# Reading the mutations of a minibinder

The starting design is a 90-residue minibinder that lays two helices and its N-terminal loop against a largely helical surface of 2-oxo-4-hydroxy-4-carboxy-5-ureidoimidazoline decarboxylase from Micromonosporaceae.

Target: MATISASGHTLDSFNTAPPDRAARDLLACCAVPAWASALVDRRPYPDLGVLLAVADAALAALSWEEVASALAAHPRIGERPAGADRESAWSRREQAGVADADTRTRAELAVANREYEARFGHLFLIFASGRTDTELLAAARRRLRNDDETERRVVHQELRRIARLRLERLLTDDPAESPVRGAVDPGGLRGAGGPGHG

Starting design: QRKLTRKQFRAMVESLQEYIQDKIQELKTSNLSPKERRKRKNRIKRSARFLLPYIKDESESSGITFSSFDVYPDFDDDNFDFDFHIKFKQ

Folding the sequences together gives this model.
Amino acid sequence: MATISASGHTLDSFNTAPPDRAARDLLACCAVPAWASALVDRRPYPDLGVLLAVADAALAALSWEEVASALAAHPRIGERPAGADRESAWSRREQAGVADADTRTRAELAVANREYEARFGHLFLIFASGRTDTELLAAARRRLRNDDETERRVVHQELRRIARLRLERLLTDDPAESPVRGAVDPGGLRGAGGPGHG
Amino acid sequence: QRKLTRKQFRAMVESLQEYIQDKIQELKTSNLSPKERRKRKNRIKRSARFLLPYIKDESESSGITFSSFDVYPDFDDDNFDFDFHIKFKQ
């Protein structure tokens, strides 16, 4: 069994891992068992780009029920999971822009989260990496004005963006020991309703 | 095994088509040596060779019939106008 490394062997390790371990790693990226199982069943992947493309295509094909089920695995924006596990560490990195938010901005985010959940019946999901607390708050307030169908499409797109980033980390970073230094903006990924990403 | 609706399958295919088209567009707009261009072209070709059977397998397990692939996988140096397109039977 190869030693865990940040080098070019991470895809090979994923391709050859026991199926239960590979599925567990994928569930950390997106908590949809059918998605994780489908990706494991199609191994081996020829390169990272193809794996990412297949993973995202399979995410694009999720039903709303599957998307909604995955939301339960995400903390609310502005909440800090304390666990030492990979998902918690990733959540803290993804929310780096809120980590320095003052008390008032944090309270406003909490209010926006509550209002959003009351309106839509599910958590407010946003790709937070690389965004400031002000941008995240503005996005939450703007999205409150969406109708249900529009907001479901936005949530679906945000889930895909988060899962893409996490999968890239899984396949390029060592587990849990590699904090994202100046998180990489993976070309065109932004928070919901922000810069011209649809 | 999960069966996709026709709408879900279309979403999957369109996502994969966009991926390949983006790689083709990157190649067309790059200022690359002939060697680097051929290397990139071969990577796109390898991606398509994986993705086409993958799409076919998903179509079959979902019971979805489509009339054709309009794939122009001509990776020869002289004809670089290729497309990865799937049409659904009416």
């Amino acid at each position: 069994m190869a030693t865990i490394s940040a080098s070019g062997h991470t895809l090979d390790s994923f391709n050859t891992a026991p199926p239960d371990r590979a599925a567990r790693d994928l569930l950390a990226c997106c908590a949809v068992p059918a998605w994780a199982s489908a990706l494991v069943d199609r191994r081996p992947y020829p390169d990272l780009g193809v794996l990412l493309a297949v993973a995202d295509a399979a995410l694009a094909a999720l039903s709303w029920e599957e998307v909604a089920s995955a939301l339960a695995a995400h903390p609310r924006i502005g909440e800090r999971p304390a666990g030492a596990d990979r998902e918690s560490a990733w959540s803290r990195r993804e929310q780096a822009g809120v980590a320095d938010a003052d008390t008032r901005t944090r309270a406003e985010l909490a209010v926006a989260n509550r209002e959003y959940e009351a309106r839509f019946g599910h958590l407010f999901l946003i790709f937070a990496s690389g965004r400031t607390d002000t941008e995240l708050l503005a996005a939450a307030r703007r999205r409150l004005r969406n109708d249900d169908e529009t907001e479901r499409r936005v949530v679906h797109q945000e889930l895909r963006r988060i899962a893409r980033l996490r999968l890239e980390r899984l396949l390029t970073d060592d587990p849990a020991e590699s904090p994202v230094r100046g998180a990489v903006d993976p070309g065109g990924l932004r928070g919901a309703g922000g810069p011209g990403h649809g | 095994q999960r069966k996709l609706t026709r709408k879900q399958f279309r979403a999957m295919v369109e996502s994969l088509q966009e991926y390949i088209q983006d790689k083709i567009q990157e190649l067309k707009t790059s200022n690359l040596s002939p060697k680097e261009r051929r290397k990139r072209k071969n990577r796109i070709k390898r991606s398509a060779r994986f993705l086409l059977p993958y799409i076919k397998d998903e179509s079959e397990s979902s019971g979805i019939t489509f009339s054709s692939f309009d794939v122009y996988p001509d990776f020869d140096d002289d004809n670089f106008d290729f497309d990865f397109h799937i049409k659904f039977k009416q």

Binder helix 1 rests M12, S15, L16 and Y19 along target G49, A53 and A57. From helix 2, F50 and Y54 cover target V50 and V54, respectively. Salt bridges join binder R2, R46 and D57 to target E66, D47 and R42.

Every structure and outcome here is computed, and none is measured. Each design is compared with the best so far, called the working design.

## Y19Q and F50E

Problem: What would you expect Y19Q with F50E to do to binding?

Solution: Probably nothing. In helix 1, Q19 trades tyrosine's packing on target A53 for L52 and hydrogen-bonds to the G49 backbone. In helix 2, E50 loses the phenylalanine's contacts, including target Y45, P46 and V50. The binder adopts a different pose, which may mask that loss. The starting design stays.

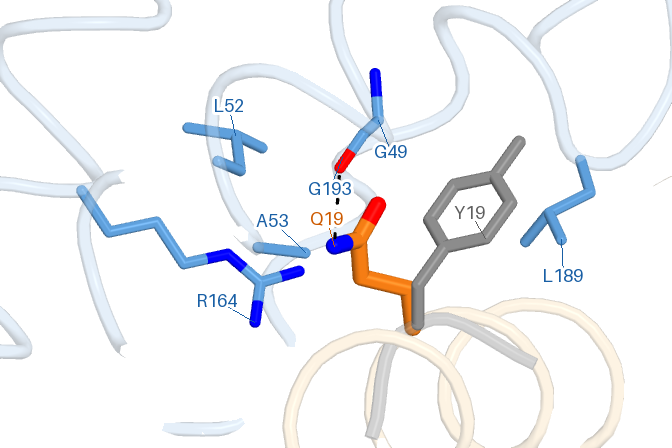
Y19Q near target G49, L52 and A53, with the old binder laid onto the new pose, the old side chain gray, the new orange and target residues blue. Throughout, dashed lines are the polar contacts of just the one model drawn; some don't hold up in repeat predictions, and the text doesn't count them.

## Q8Y and S15W

Problem: Is the Q8Y, S15W variant predicted to bind more strongly?

Solution: No, far more weakly, and the model finds no reliable placement. In helix 1, Q8 hydrogen-bonds to the backbone of target A61 and S15 lies against A57. Large rings plausibly crowd this close fit against alanines. Both mutations are dropped.

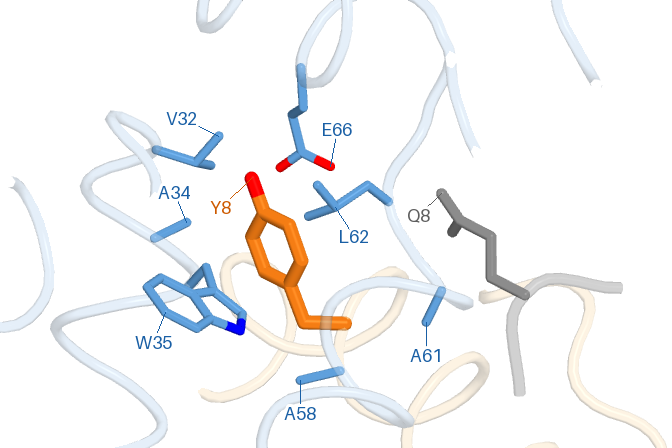
Q8Y laid onto the earlier pose, near target A58, A61 and L62.

## Q1R and Y54L

Problem: Does predicted binding survive Q1R and Y54L intact?

Solution: Yes, and it improves. L54 in helix 2 keeps the tyrosine's packing on target R42 and V54, while binder E58 gains a salt bridge to R42. Terminal Q1 only grazes target D41, and R1 sits near the like-charged R42. The smaller leucine may let the helix settle better, though neither mutation is tested alone. This becomes the working design.

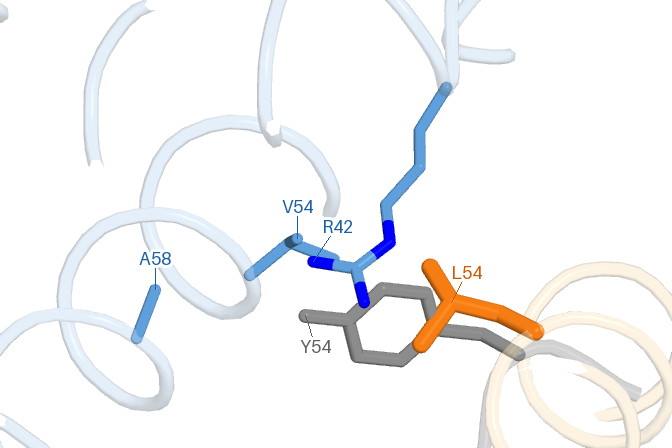
Y54L beside target R42, V54 and A58.

## R2Y and D57A

Problem: How would you expect R2Y with D57A to affect binding?

Solution: It probably weakens it greatly. Loop residue R2 bonds to target E66 and the A61 backbone, whereas the uncharged Y2 only leans on A34. D57 in helix 2 has no lasting contact in the working design, nor does alanine. The lost loop anchor is a plausible cause. Neither mutation is kept.

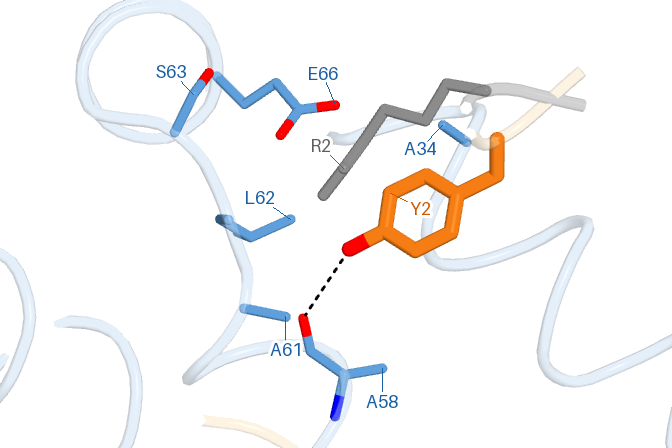
R2Y among target A34, A61 and E66.

## Y19N and E58L

Problem: Is the Y19N, E58L variant a stronger binder in the model?

Solution: No, a much weaker one. Binder Y19 covers target G49, V50 and A53 and hydrogen-bonds to the V50 backbone, but the short N19 reaches only A53. Leucine at binder position 58 cannot keep the salt bridge to target R42. Either loss could matter, and the working design stands.

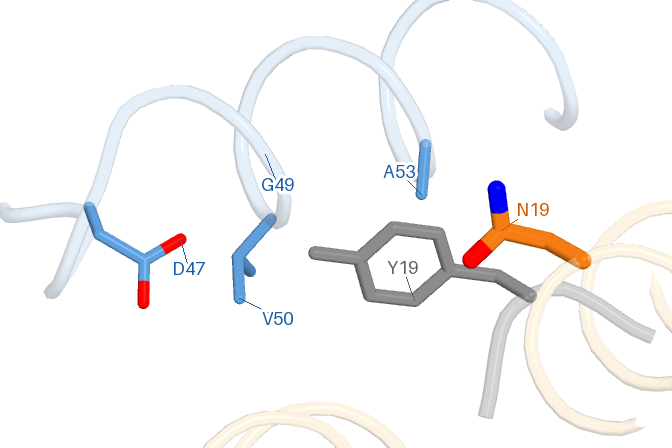
Y19N near target G49, V50 and A53.

## R2K and S47A

Problem: Does modelled binding come through R2K and S47A intact?

Solution: Yes, about the same. K2 loses the hydrogen bond to target A61 but preserves the salt bridge to E66, suggesting that positive charge suffices in this pose. In helix 2, serine and alanine at position 47 both just brush target V50. Neither mutation is adopted.

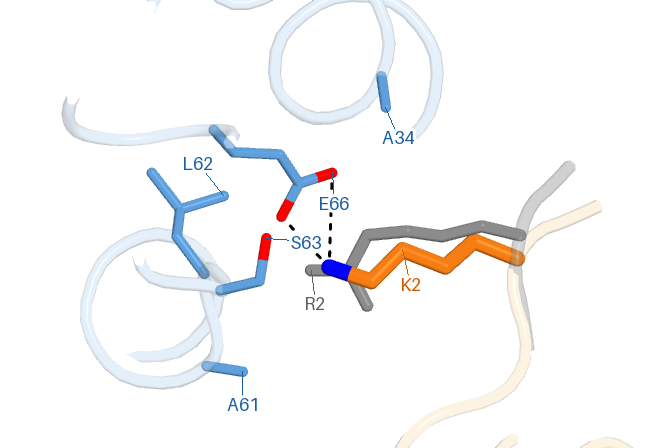
R2K near target A61 and E66.

## Q8V and S47H

Problem: What should Q8V with S47H do to binding strength?

Solution: Probably reduce it sharply. Binder V8 still touches target A61, but its side chain cannot hydrogen-bond to the backbone, and valine suits a helix less well. Binder H47 gains a hydrogen bond to target D47 and packs against V50, yet these added contacts do not rescue the pair. Both are dropped.

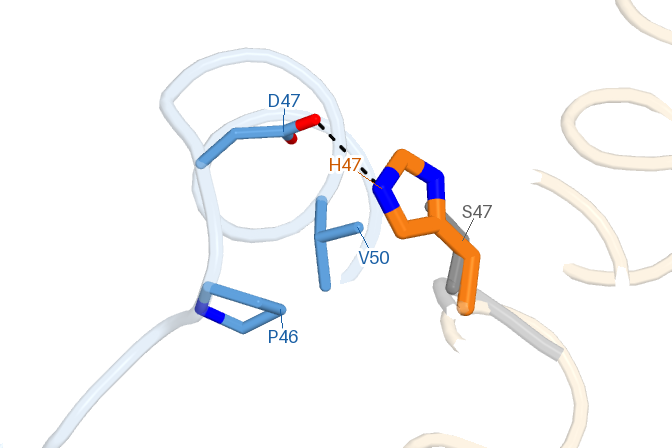
S47H facing target P46, D47 and V50.

## L16I and Y19T

Problem: Is the L16I, Y19T variant expected to bind more tightly?

Solution: No, about as well. Both helix 1 positions cover less: I16 keeps target A57 but loses A53 and V54, and T19 retains only A53. New contacts from binder L4, S15 and L51 may compensate, so tyrosine at 19 appears replaceable. The working design is unchanged.

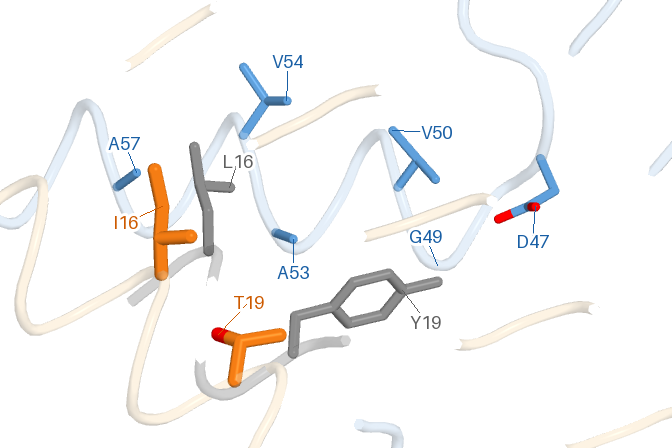
L16I and Y19T along target V50, A53, V54 and A57.

## K7R, M12I, P53N and E58D

Problem: Does predicted binding withstand K7R, M12I, P53N and E58D?

Solution: Yes, and it strengthens. In helix 1, R7 reaches target A61, which lysine does not, and branched I12 adds V54 to methionine's contact with A57. In helix 2, D58 keeps the salt bridge to target R42. Binder position 53 stays off the target, though removing proline may relax the helix.

The pose shifts too. Binder R2 leaves target E66 to lie on A34, S37 and A38, with backbone hydrogen bonds to D41 and R42. Binder R1 bonds to the D41 backbone, and Q8 switches from the target's A61 backbone to that of A58. No single mutation can take the credit, and all four enter the working design.

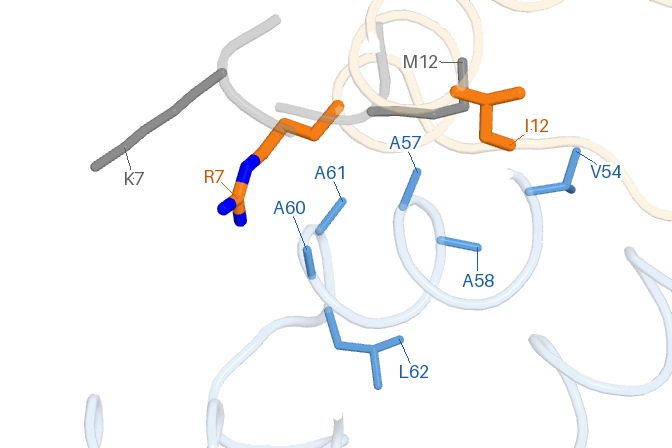
K7R and M12I near target V54, A57 and A61.

## R1Y, R2H, F50I and L54W

Problem: What do you expect from R1Y, R2H, F50I and L54W together?

Solution: Probably far weaker binding, with no dependable pose. The mutations replace both loop arginines beside target D41, remove the ring covering Y45, P46, V50 and V54, and add bulk where binder L54 skims R42. Their effects cannot be separated, and none is kept.

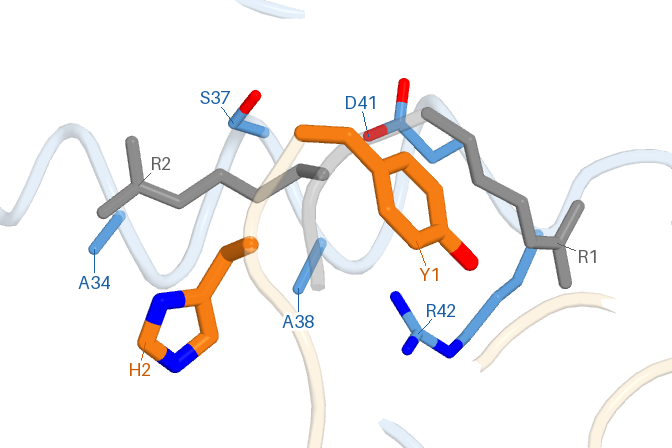
R1Y and R2H near target S37, D41 and R42.

## K3R, R46L, F50R and L54V

Problem: Is the K3R, R46L, F50R, L54V variant a stronger predicted binder?

Solution: No, it is far weaker. Binder R50 touches only target P46, and its charge seems ill suited to the nonpolar patch that phenylalanine covers. R3 in the loop and L46 in helix 2 lose marginal contacts, while V54 rests on target R42. The pose shifts, returning binder R2 to target E66. The working design stays.

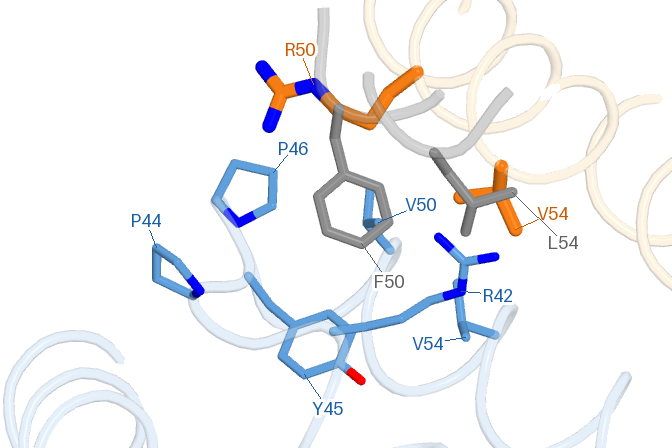
F50R and L54V near target R42, Y45, P46 and V50.

## R2Y and S59A

Problem: Does computed binding survive R2Y and S59A intact?

Solution: No, it weakens. Binder Y2 keeps only target A34, and R1 lets go of D41 and R42. Position 59 in helix 2 has no lasting contact as serine or alanine. The displaced loop may explain the loss, though which mutation moves it is unclear. Both are dropped.

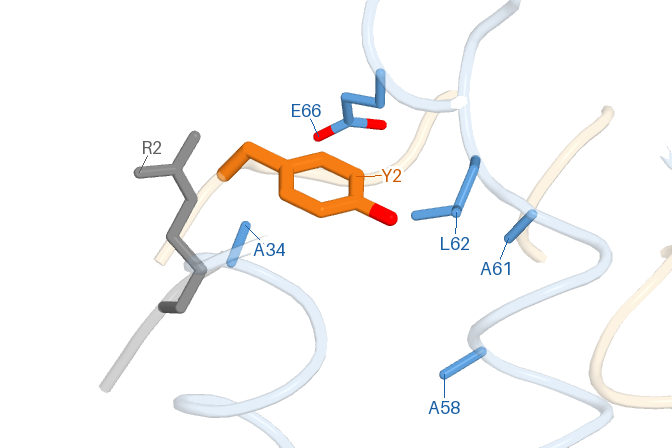
R2Y near target A34, A61 and E66, with the old binder laid onto the new pose.

## R2Y and S15A

Problem: What would you expect R2Y with S15A to do to binding?

Solution: Probably nothing. Here Y2 keeps arginine's packing on target A34, S37 and A38 and the backbone hydrogen bonds, which need no particular side chain. Binder A15, like serine, only skims target A53 and A57. The working design stands.

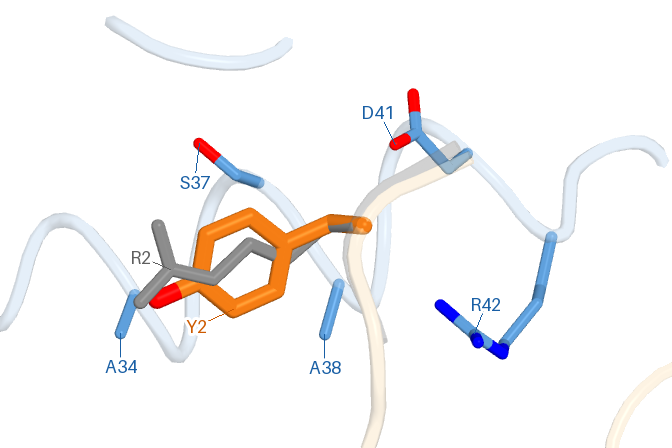
R2Y against target A34, S37, A38, D41 and R42.

## R2Y and F80I

Problem: Is the R2Y, F80I variant modelled as a stronger binder?

Solution: No, it binds about as well. Binder Y2 again preserves arginine's contacts, and loop position 80 makes no steady contact with either side chain. Charge at position 2 appears optional in this pose. Neither mutation is adopted.

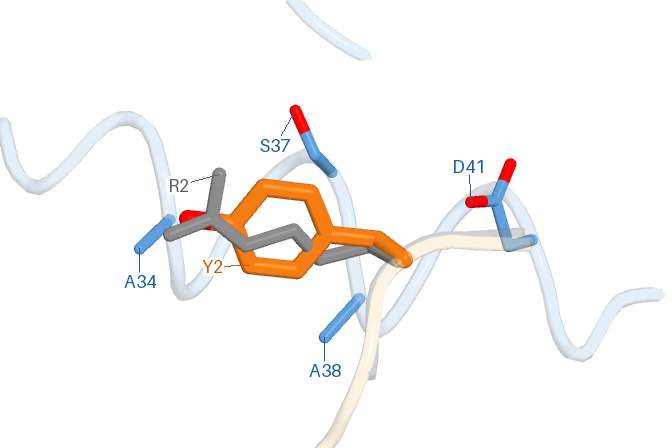
R2Y beside target A34, S37, A38 and D41.

## R1E, R7M, I12L and Y19F

Problem: Does predicted binding hold up under R1E, R7M, I12L and Y19F?

Solution: No, it falls steeply. Binder E1 loses target D41 and R42, perhaps repelled by the aspartate. In helix 1, M7 loses target A61 and L12 loses V54. F19 still packs but lacks the hydroxyl for a hydrogen bond to target D47. The pose shifts, no single culprit emerges, and all four are dropped.

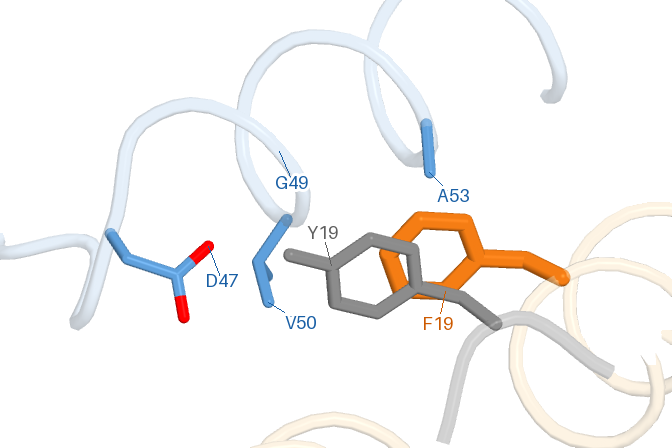
Y19F near target D47, G49, V50 and A53.

## R2Y and R6Q

Problem: How should R2Y with R6Q change binding?

Solution: Probably very little. Binder Y2 holds arginine's place on target A34, S37 and A38, and position 6 in helix 1 stays clear of the target. R2Y thus seems tolerated when the loop stays seated, although contacts do not explain why S59A accompanies a different result. The working design remains.

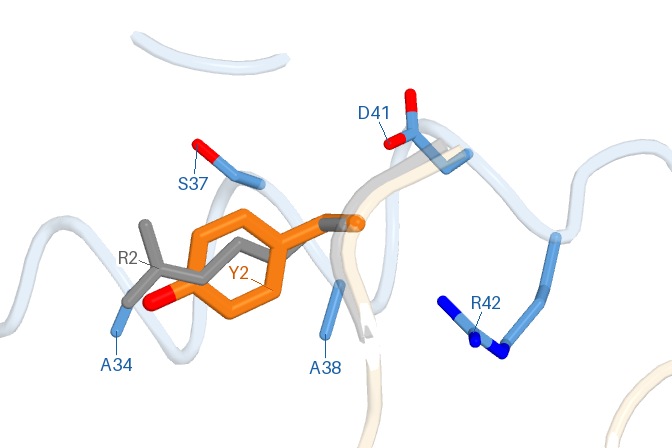
R2Y near target A34, S37, A38, D41 and R42.

## Q8L, I12Y, F50N and D58A

Problem: Is the Q8L, I12Y, F50N, D58A variant expected to bind better?

Solution: No, far worse, and its placement is uncertain. The mutations remove the side chains that hydrogen-bond to target A58, cover the patch around V50 and pair with R42. They also put a large ring where binder I12 fits against target V54 and A57. Any of these could contribute, and none is kept.

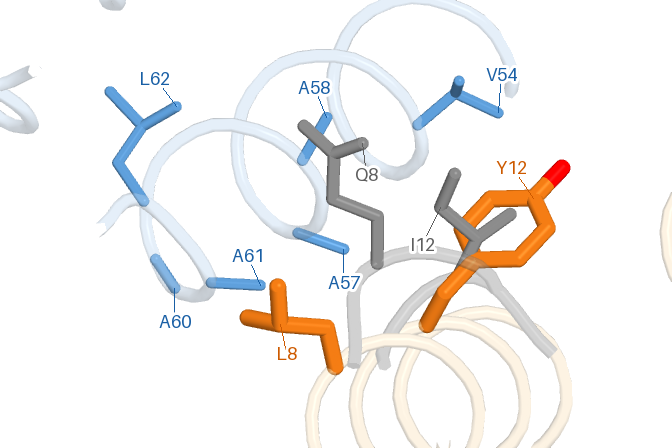
Q8L and I12Y laid onto the earlier pose, near target V54, A57, A58 and A61.

## R1Y, L16K, R46N and D58N

Problem: Does modelled binding survive R1Y, L16K, R46N and D58N intact?

Solution: No, it weakens greatly, and no trustworthy pose emerges. Binder K16 puts a charge where leucine meets target V50 and V54, and neutral N58 cannot form a salt bridge with R42. Both are plausible costs. The design also replaces R1, which bonds to target D41, and R46, which grazes target P46. All four are dropped.

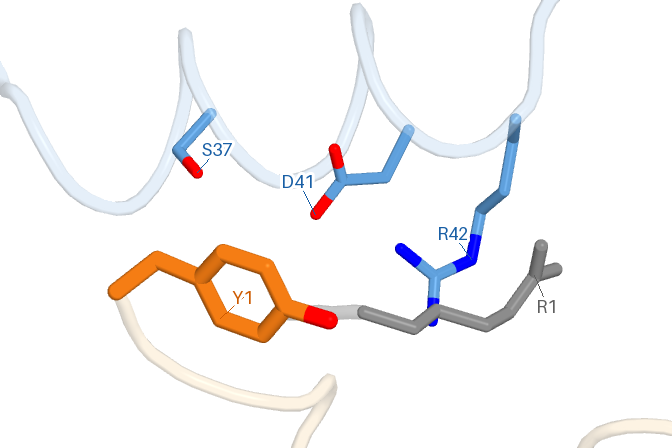
R1Y laid onto the earlier pose, near target S37, D41 and R42.

## What this target wants from a binder

The best design carries Q1R, K7R, M12I, P53N, Y54L and E58D. It has a confidently modelled interface and is predicted to bind far better than the start.

Final design: RRKLTRRQFRAIVESLQEYIQDKIQELKTSNLSPKERRKRKNRIKRSARFLLNLIKDDSESSGITFSSFDVYPDFDDDNFDFDFHIKFKQ

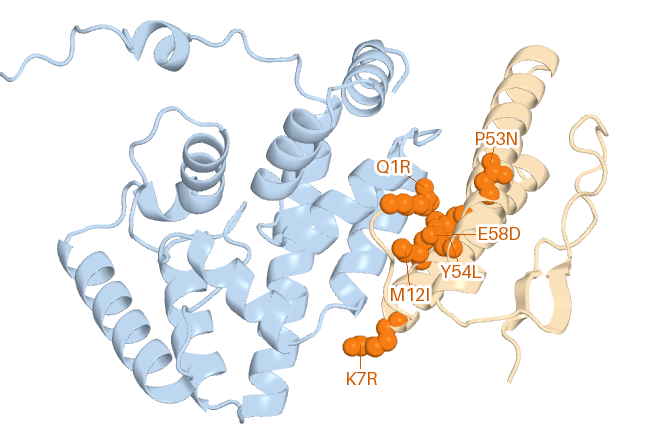
The final complex, with the target pale blue, the binder pale orange and side chains that differ from the start as orange spheres.

The predictions favor a nonpolar center with polar edges, though the grouped mutations make each position's role an inference. Compact hydrophobic side chains at binder positions 12 and 16 and phenylalanine at 50 cover the target's surface from Y45 to A57. Around them, Q8 hydrogen-bonds to the target's A58 backbone, R7 rests on A61, and Y19 and S47 bond to D47. An acidic residue at binder position 58 pairs with target R42.

The binder's N-terminal loop is best kept seated along target A34 to R42, with arginine at position 1 and arginine or tyrosine at 2. The predictions disfavor designs that crowd helix 1 with new rings, replace Q8 with a hydrophobic residue, neutralize position 58, or put positive charge at 16 or 50.